An exposed β-strand poses a two-part chemical problem for a binder: its backbone needs hydrogen-bond partners in the right geometry, while its side chains mix greasy isoleucines with charged lysine and arginine. The site here was such a surface, on a membrane-binding protein (possibly just one domain) from an unclassified Chitinophaga. The structures were all modeled, so every binding effect below is a prediction rather than a measurement.

Target sequence: MAHPARLQNKLLWLVLLYHFAHCTQQSQKEIVKRIINAKDVRFVMRNGVAWWGNEPFSGTVYMLYPGTGDTAWIESFINGKEEGVWKKIFPNGRLNEQRGFIDGKKSGEFIAYWESGKKQLQYFFKDGEYEGTCREWNRDGLLVREMNYHNGYEEGAQKQFYDNGKIRSNYIVHNGKRYGLLGTKSCVNVSDSVFKR

Starting minibinder: MSEVYFGKGEFKGIEVEIEVVKEDDDIEIIFEWDGDVDLSEEELEELIEKVSDIDDDDIDKAVEKLKKKGFNIEEE

The binder's third strand and the following loop paired with the backbone of target I31, K33 and I35, while its first helix lay against target I35, Y62, V85 and K87. Each design added swaps to the baseline, meaning the best sequence so far. Swaps always refer to the binder.

The first design combined F31K and E45D, and predicted binding went sharply downward. Binder F31 had packed on target I35 and hydrogen-bonded to its backbone, while helix residue E45 had formed a salt bridge with target K87. The variant had no reliable pose. Lysine may have suited the greasy contact poorly, or aspartate may have fallen short of K87.

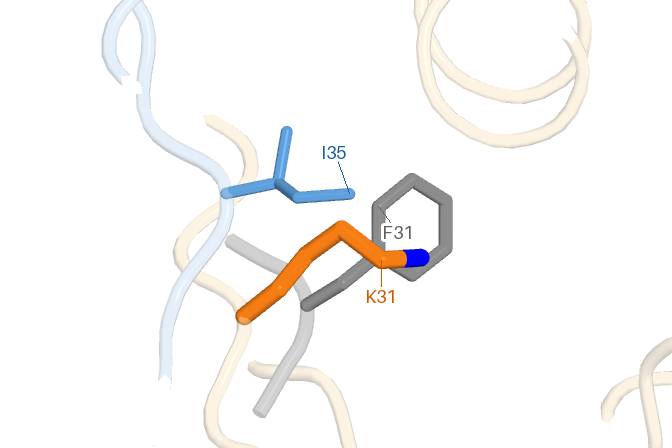
F31K beside target I35, laid onto the earlier pose, with the old side chain gray, the new one orange and target residues blue. Dashes in these pictures mark polar contacts in a single prediction; the text counts only contacts that most of the models share.

With D26E and E28M, both on the third strand, predicted affinity improved over the baseline. Binder D26 had only grazed target K39, whereas the longer glutamate formed a salt bridge with it. Binder E28 had sat against the like-charged target D40, and methionine instead packed on target N37 and K39. Relieving that repulsion plausibly helped, although binder V37 lost a hydrogen bond to target K33. Both swaps were carried forward.

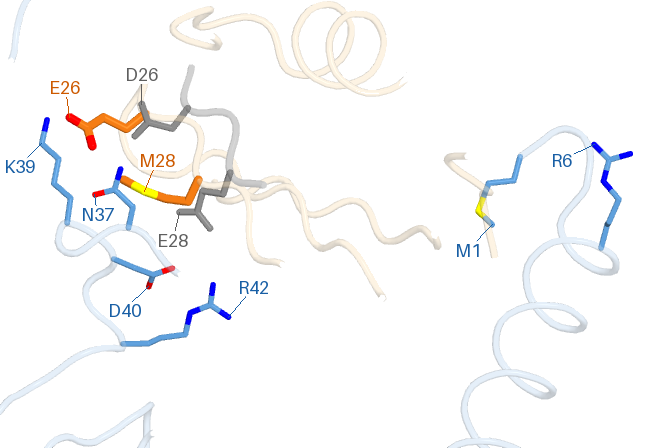
E28M and D26E near target N37, K39, D40 and R42.

When E26D and F31M were introduced, modeled binding held steady. Aspartate reached target K39 this time, so the extra length was not essential for the salt bridge. Binder M31 kept the backbone bond to target I35 but lost the packing, while binder V51 gained contact with target Y62, perhaps compensating. The baseline stayed.

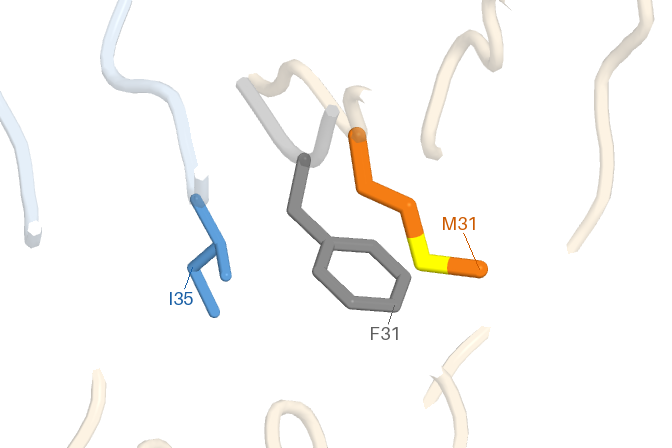
F31M beside target I35.

Pairing E26D with G35P reduced predicted binding drastically, and the model could not place the binder with confidence. Binder G35, in the loop after the third strand, had hydrogen-bonded through its backbone to target I31 and K33. Proline lacks an amide hydrogen and restricts the backbone, making it the likelier culprit, since E26D had just appeared in a tolerated design.

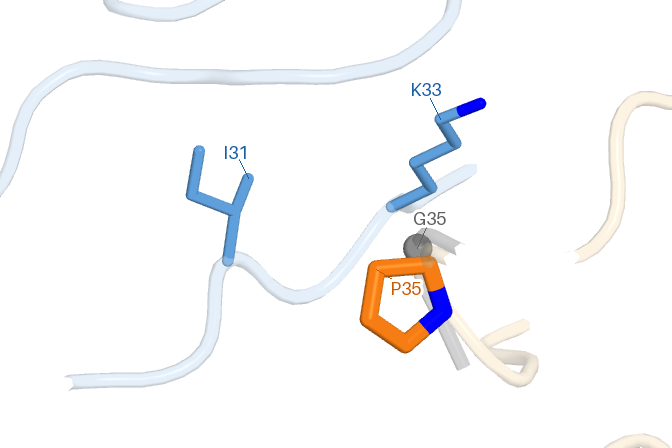
G35P near target I31 and K33.

The G35S and S52L form was predicted to grip the target far less tightly, with no trustworthy pose. Binder S52, in a loop after the helix, had only brushed target L64 and G69. Leucine might have crowded that spot, or even serine's small side chain might have disturbed the loop at binder position 35.

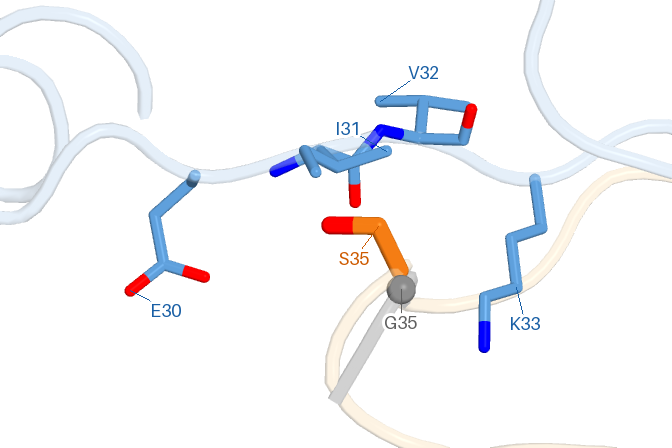
G35S laid onto the earlier pose, near target E30, I31, V32 and K33.

Relative to the baseline, G35P with S52E probably bound far worse. No dependable complex emerged. Glutamate put a charge where serine had skimmed the nonpolar target L64, but proline's threat to the backbone bonds with target I31 and K33 was the explanation shared with the earlier G35P design.

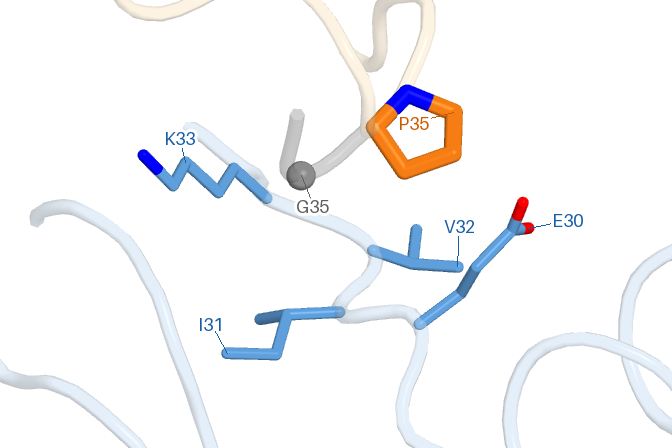
G35P alongside target E30, I31, V32 and K33.

For the helix swaps E45R and I48V, predicted binding moved steeply downward. Binder E45 had paired with target K87, and binder I48 had packed on target I35 and Y62. Arginine could have turned attraction into repulsion, and the smaller valine could have left a gap. Without a credible pose, both remained conjecture.

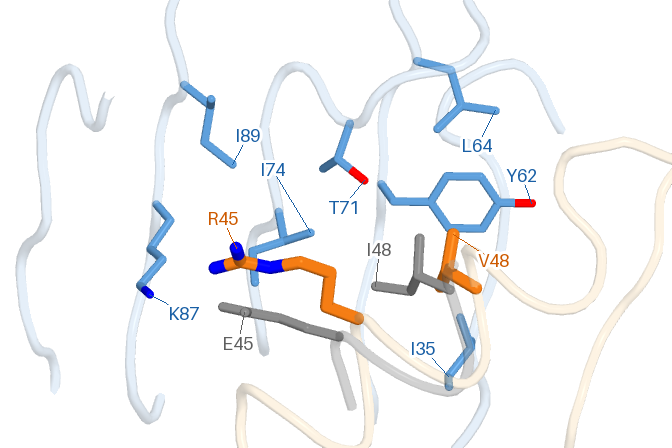
I48V and E45R facing target I35, Y62, I74 and K87.

W33Q with E45M raised predicted affinity above the baseline. On the third strand, binder W33 had packed on target K33, R34 and I35; glutamine kept only the K33 packing and backbone bond. Binder M45 traded the salt bridge for packing on target T71 and I74, suggesting that a flexible, nonpolar side chain suited that patch. Elsewhere, binder E23 paired with target R42 and binder L44 reached target T60, while binder L47 left target I35. Neither swap could be credited alone, and both were kept.

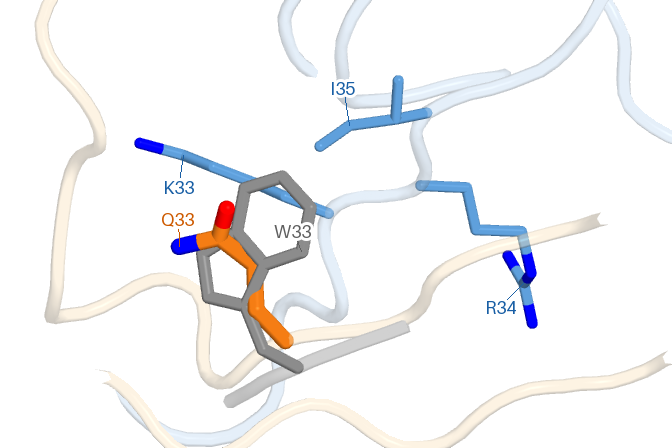
W33Q beside target K33, R34 and I35.

Once E26L and G35E went in, modeled binding declined sharply. Binder L26 lost the salt bridge to target K39 and found no stable replacement. Binder E35 kept its backbone bonds and even packed on target I31 and K33, so glycine was not strictly required for that pairing. The lost charge pair may have mattered, as may the lost contacts of binder E23 with target R42 and binder I30 with target W52.

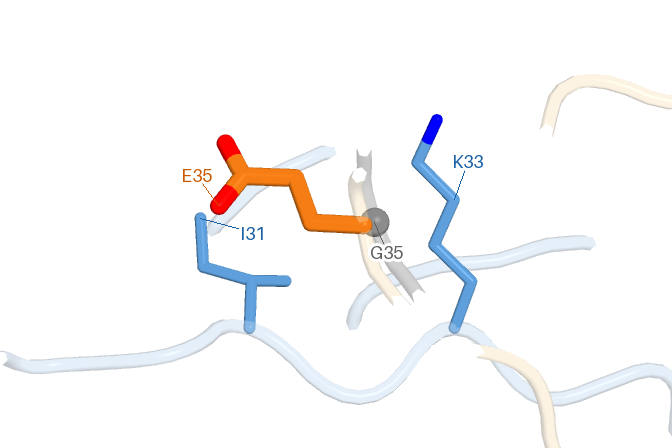
G35E beside target I31 and K33.

I30E and F31S together cut predicted binding severely, leaving the docking uncertain. These strand neighbors had made complementary contacts, binder I30 with target R34, I36 and W52, and binder F31 with target I35. Making both polar presumably stripped away too much hydrophobic packing, whatever attraction glutamate might have offered target R34.

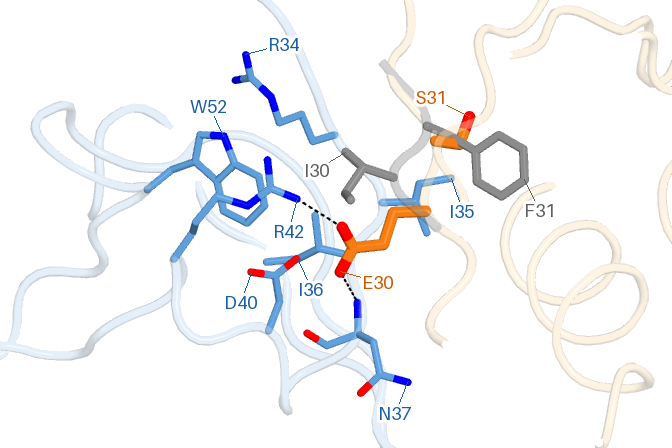
I30E and F31S near target R34, I35, I36 and W52.

The binder carrying L44F and I48L was expected to hold the target much more weakly, and no convincing pose was found. Binder L44 had rested on target I35 and T60, and binder I48 on target Y62. Both helix positions stayed hydrophobic, so shape was the likely problem: a bulkier ring, different branching, or both.

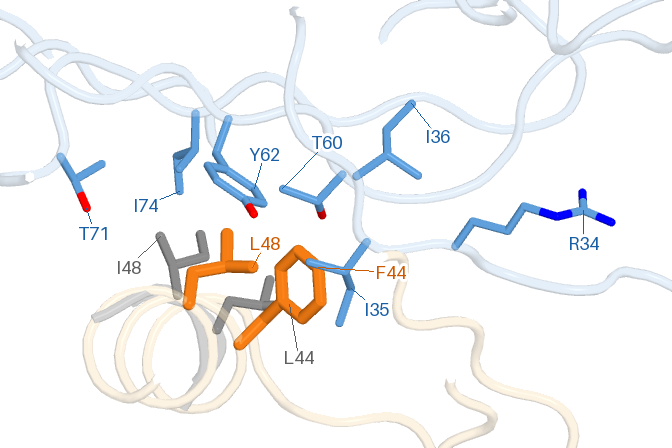
I48L and L44F laid onto the earlier pose, near target I35, T60 and Y62.

Against the baseline, Q33N plus D34T probably bound much worse. The shorter asparagine kept the backbone bond to target K33 but no longer packed on it, and binder T34 lost the aspartate's faint touch on target I31. Binder G35 also lost its backbone bond to target I31, suggesting that the strand's end had loosened. Binder D38 gained packing on target K33, while binder E23 lost both its salt bridge to target R42 and an unfavorable approach to target D40.

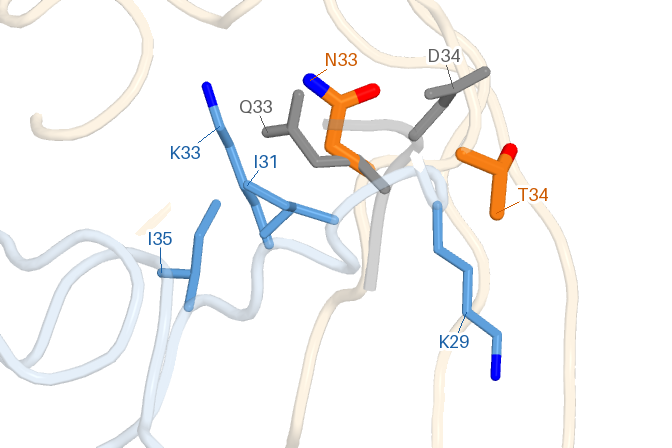
Q33N and D34T near target K29, I31, K33 and I35.

With E19L and F31E, the predicted direction was strongly downward, and the binder's placement was unresolved. Binder E19, on the second strand, had formed a salt bridge with target R42 that leucine could not make. Glutamate at binder position 31 put a charge where phenylalanine had covered target I35. Either could have been responsible.

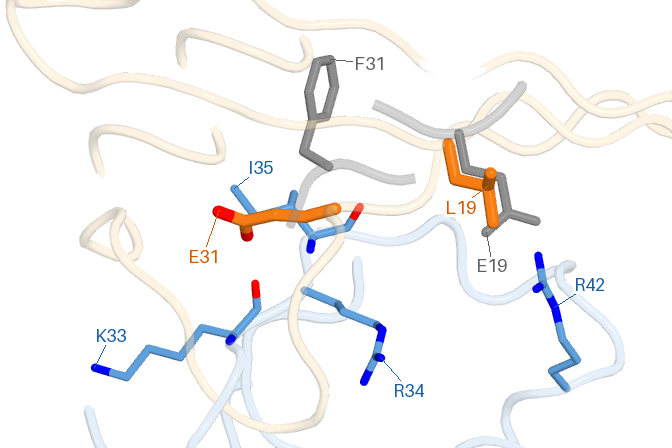
F31E and E19L laid onto the earlier pose, near target I35 and R42.

Q33Y with E49Q improved computed affinity over the baseline. Tyrosine kept the backbone bond and packing with target K33 and added packing on target I35. On the helix, binder E49 had hardly reached target T71, whereas glutamine, which can donate hydrogen bonds, bonded to T71 and the backbone of target G69. Binder V37 regained its bond to target K33 and binder I48 its packing on target I35, though binder E23 lost target R42. Both swaps joined the baseline.

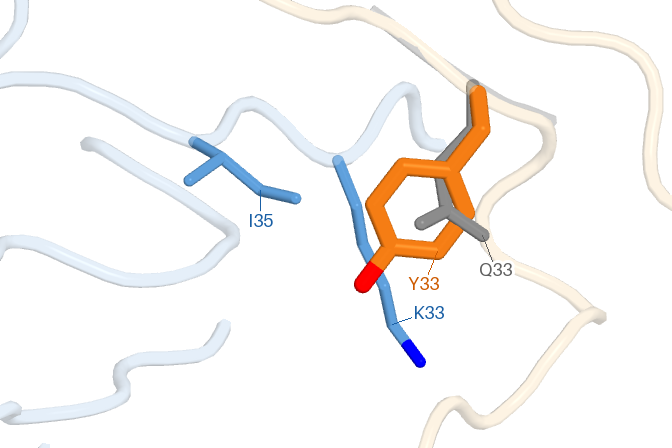
Q33Y beside target K33 and I35.

On introducing Y33I and E41M, predicted binding stayed about level. Isoleucine kept the contacts with target K33 but not I35. On the helix, binder M41 gave up the salt bridge to target K87, still packed on target V85 and K87, and added target I74. Binder I48 also reached target I74, while binder S52 left target L64. Gains and losses seemingly cancelled, and the baseline stood.

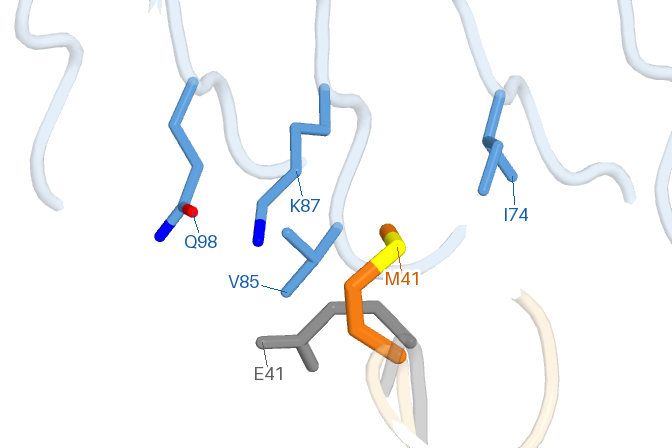
E41M near target I74, V85, K87 and Q98.

The best design overall thus carried D26E, E28M, W33Y, E45M and E49Q. It had a confidently modeled interface and was predicted to bind far better than the start.

Final sequence: MSEVYFGKGEFKGIEVEIEVVKEDDEIMIIFEYDGDVDLSEEELMELIQKVSDIDDDDIDKAVEKLKKKGFNIEEE

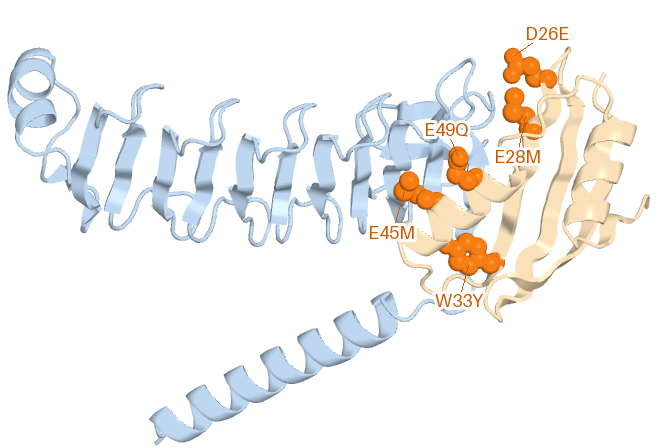
The final complex, with the target pale blue, the binder pale orange and side chains that differ from the start as orange spheres.

Because swaps came in pairs, the lessons for single positions were inferences. The predictions favored backbone pairing from binder positions 31, 33 and 35 to target I35, K33 and I31, with glycine the safest choice at 35. They favored hydrophobic side chains at binder 30 and 31, and one at 33 able to pack on target K33, with tyrosine also reaching target I35. On the helix they favored binder L44 and I48 against target I35, T60 and Y62, methionine at 45 against target T71, I74 and I89, and glutamine at 49 for hydrogen bonding.

Around that core, the best model had acids at binder 19, 26, 32 and 38 facing target R42, K39, R34 and K33, and a neutral residue at 28 beside target D40. Binder 41 accepted glutamate or methionine. The predictions argued against proline at binder 35, polar or charged residues at 30 and 31, reshaping 44 and 48 together, and removing the acids at 19 or 26.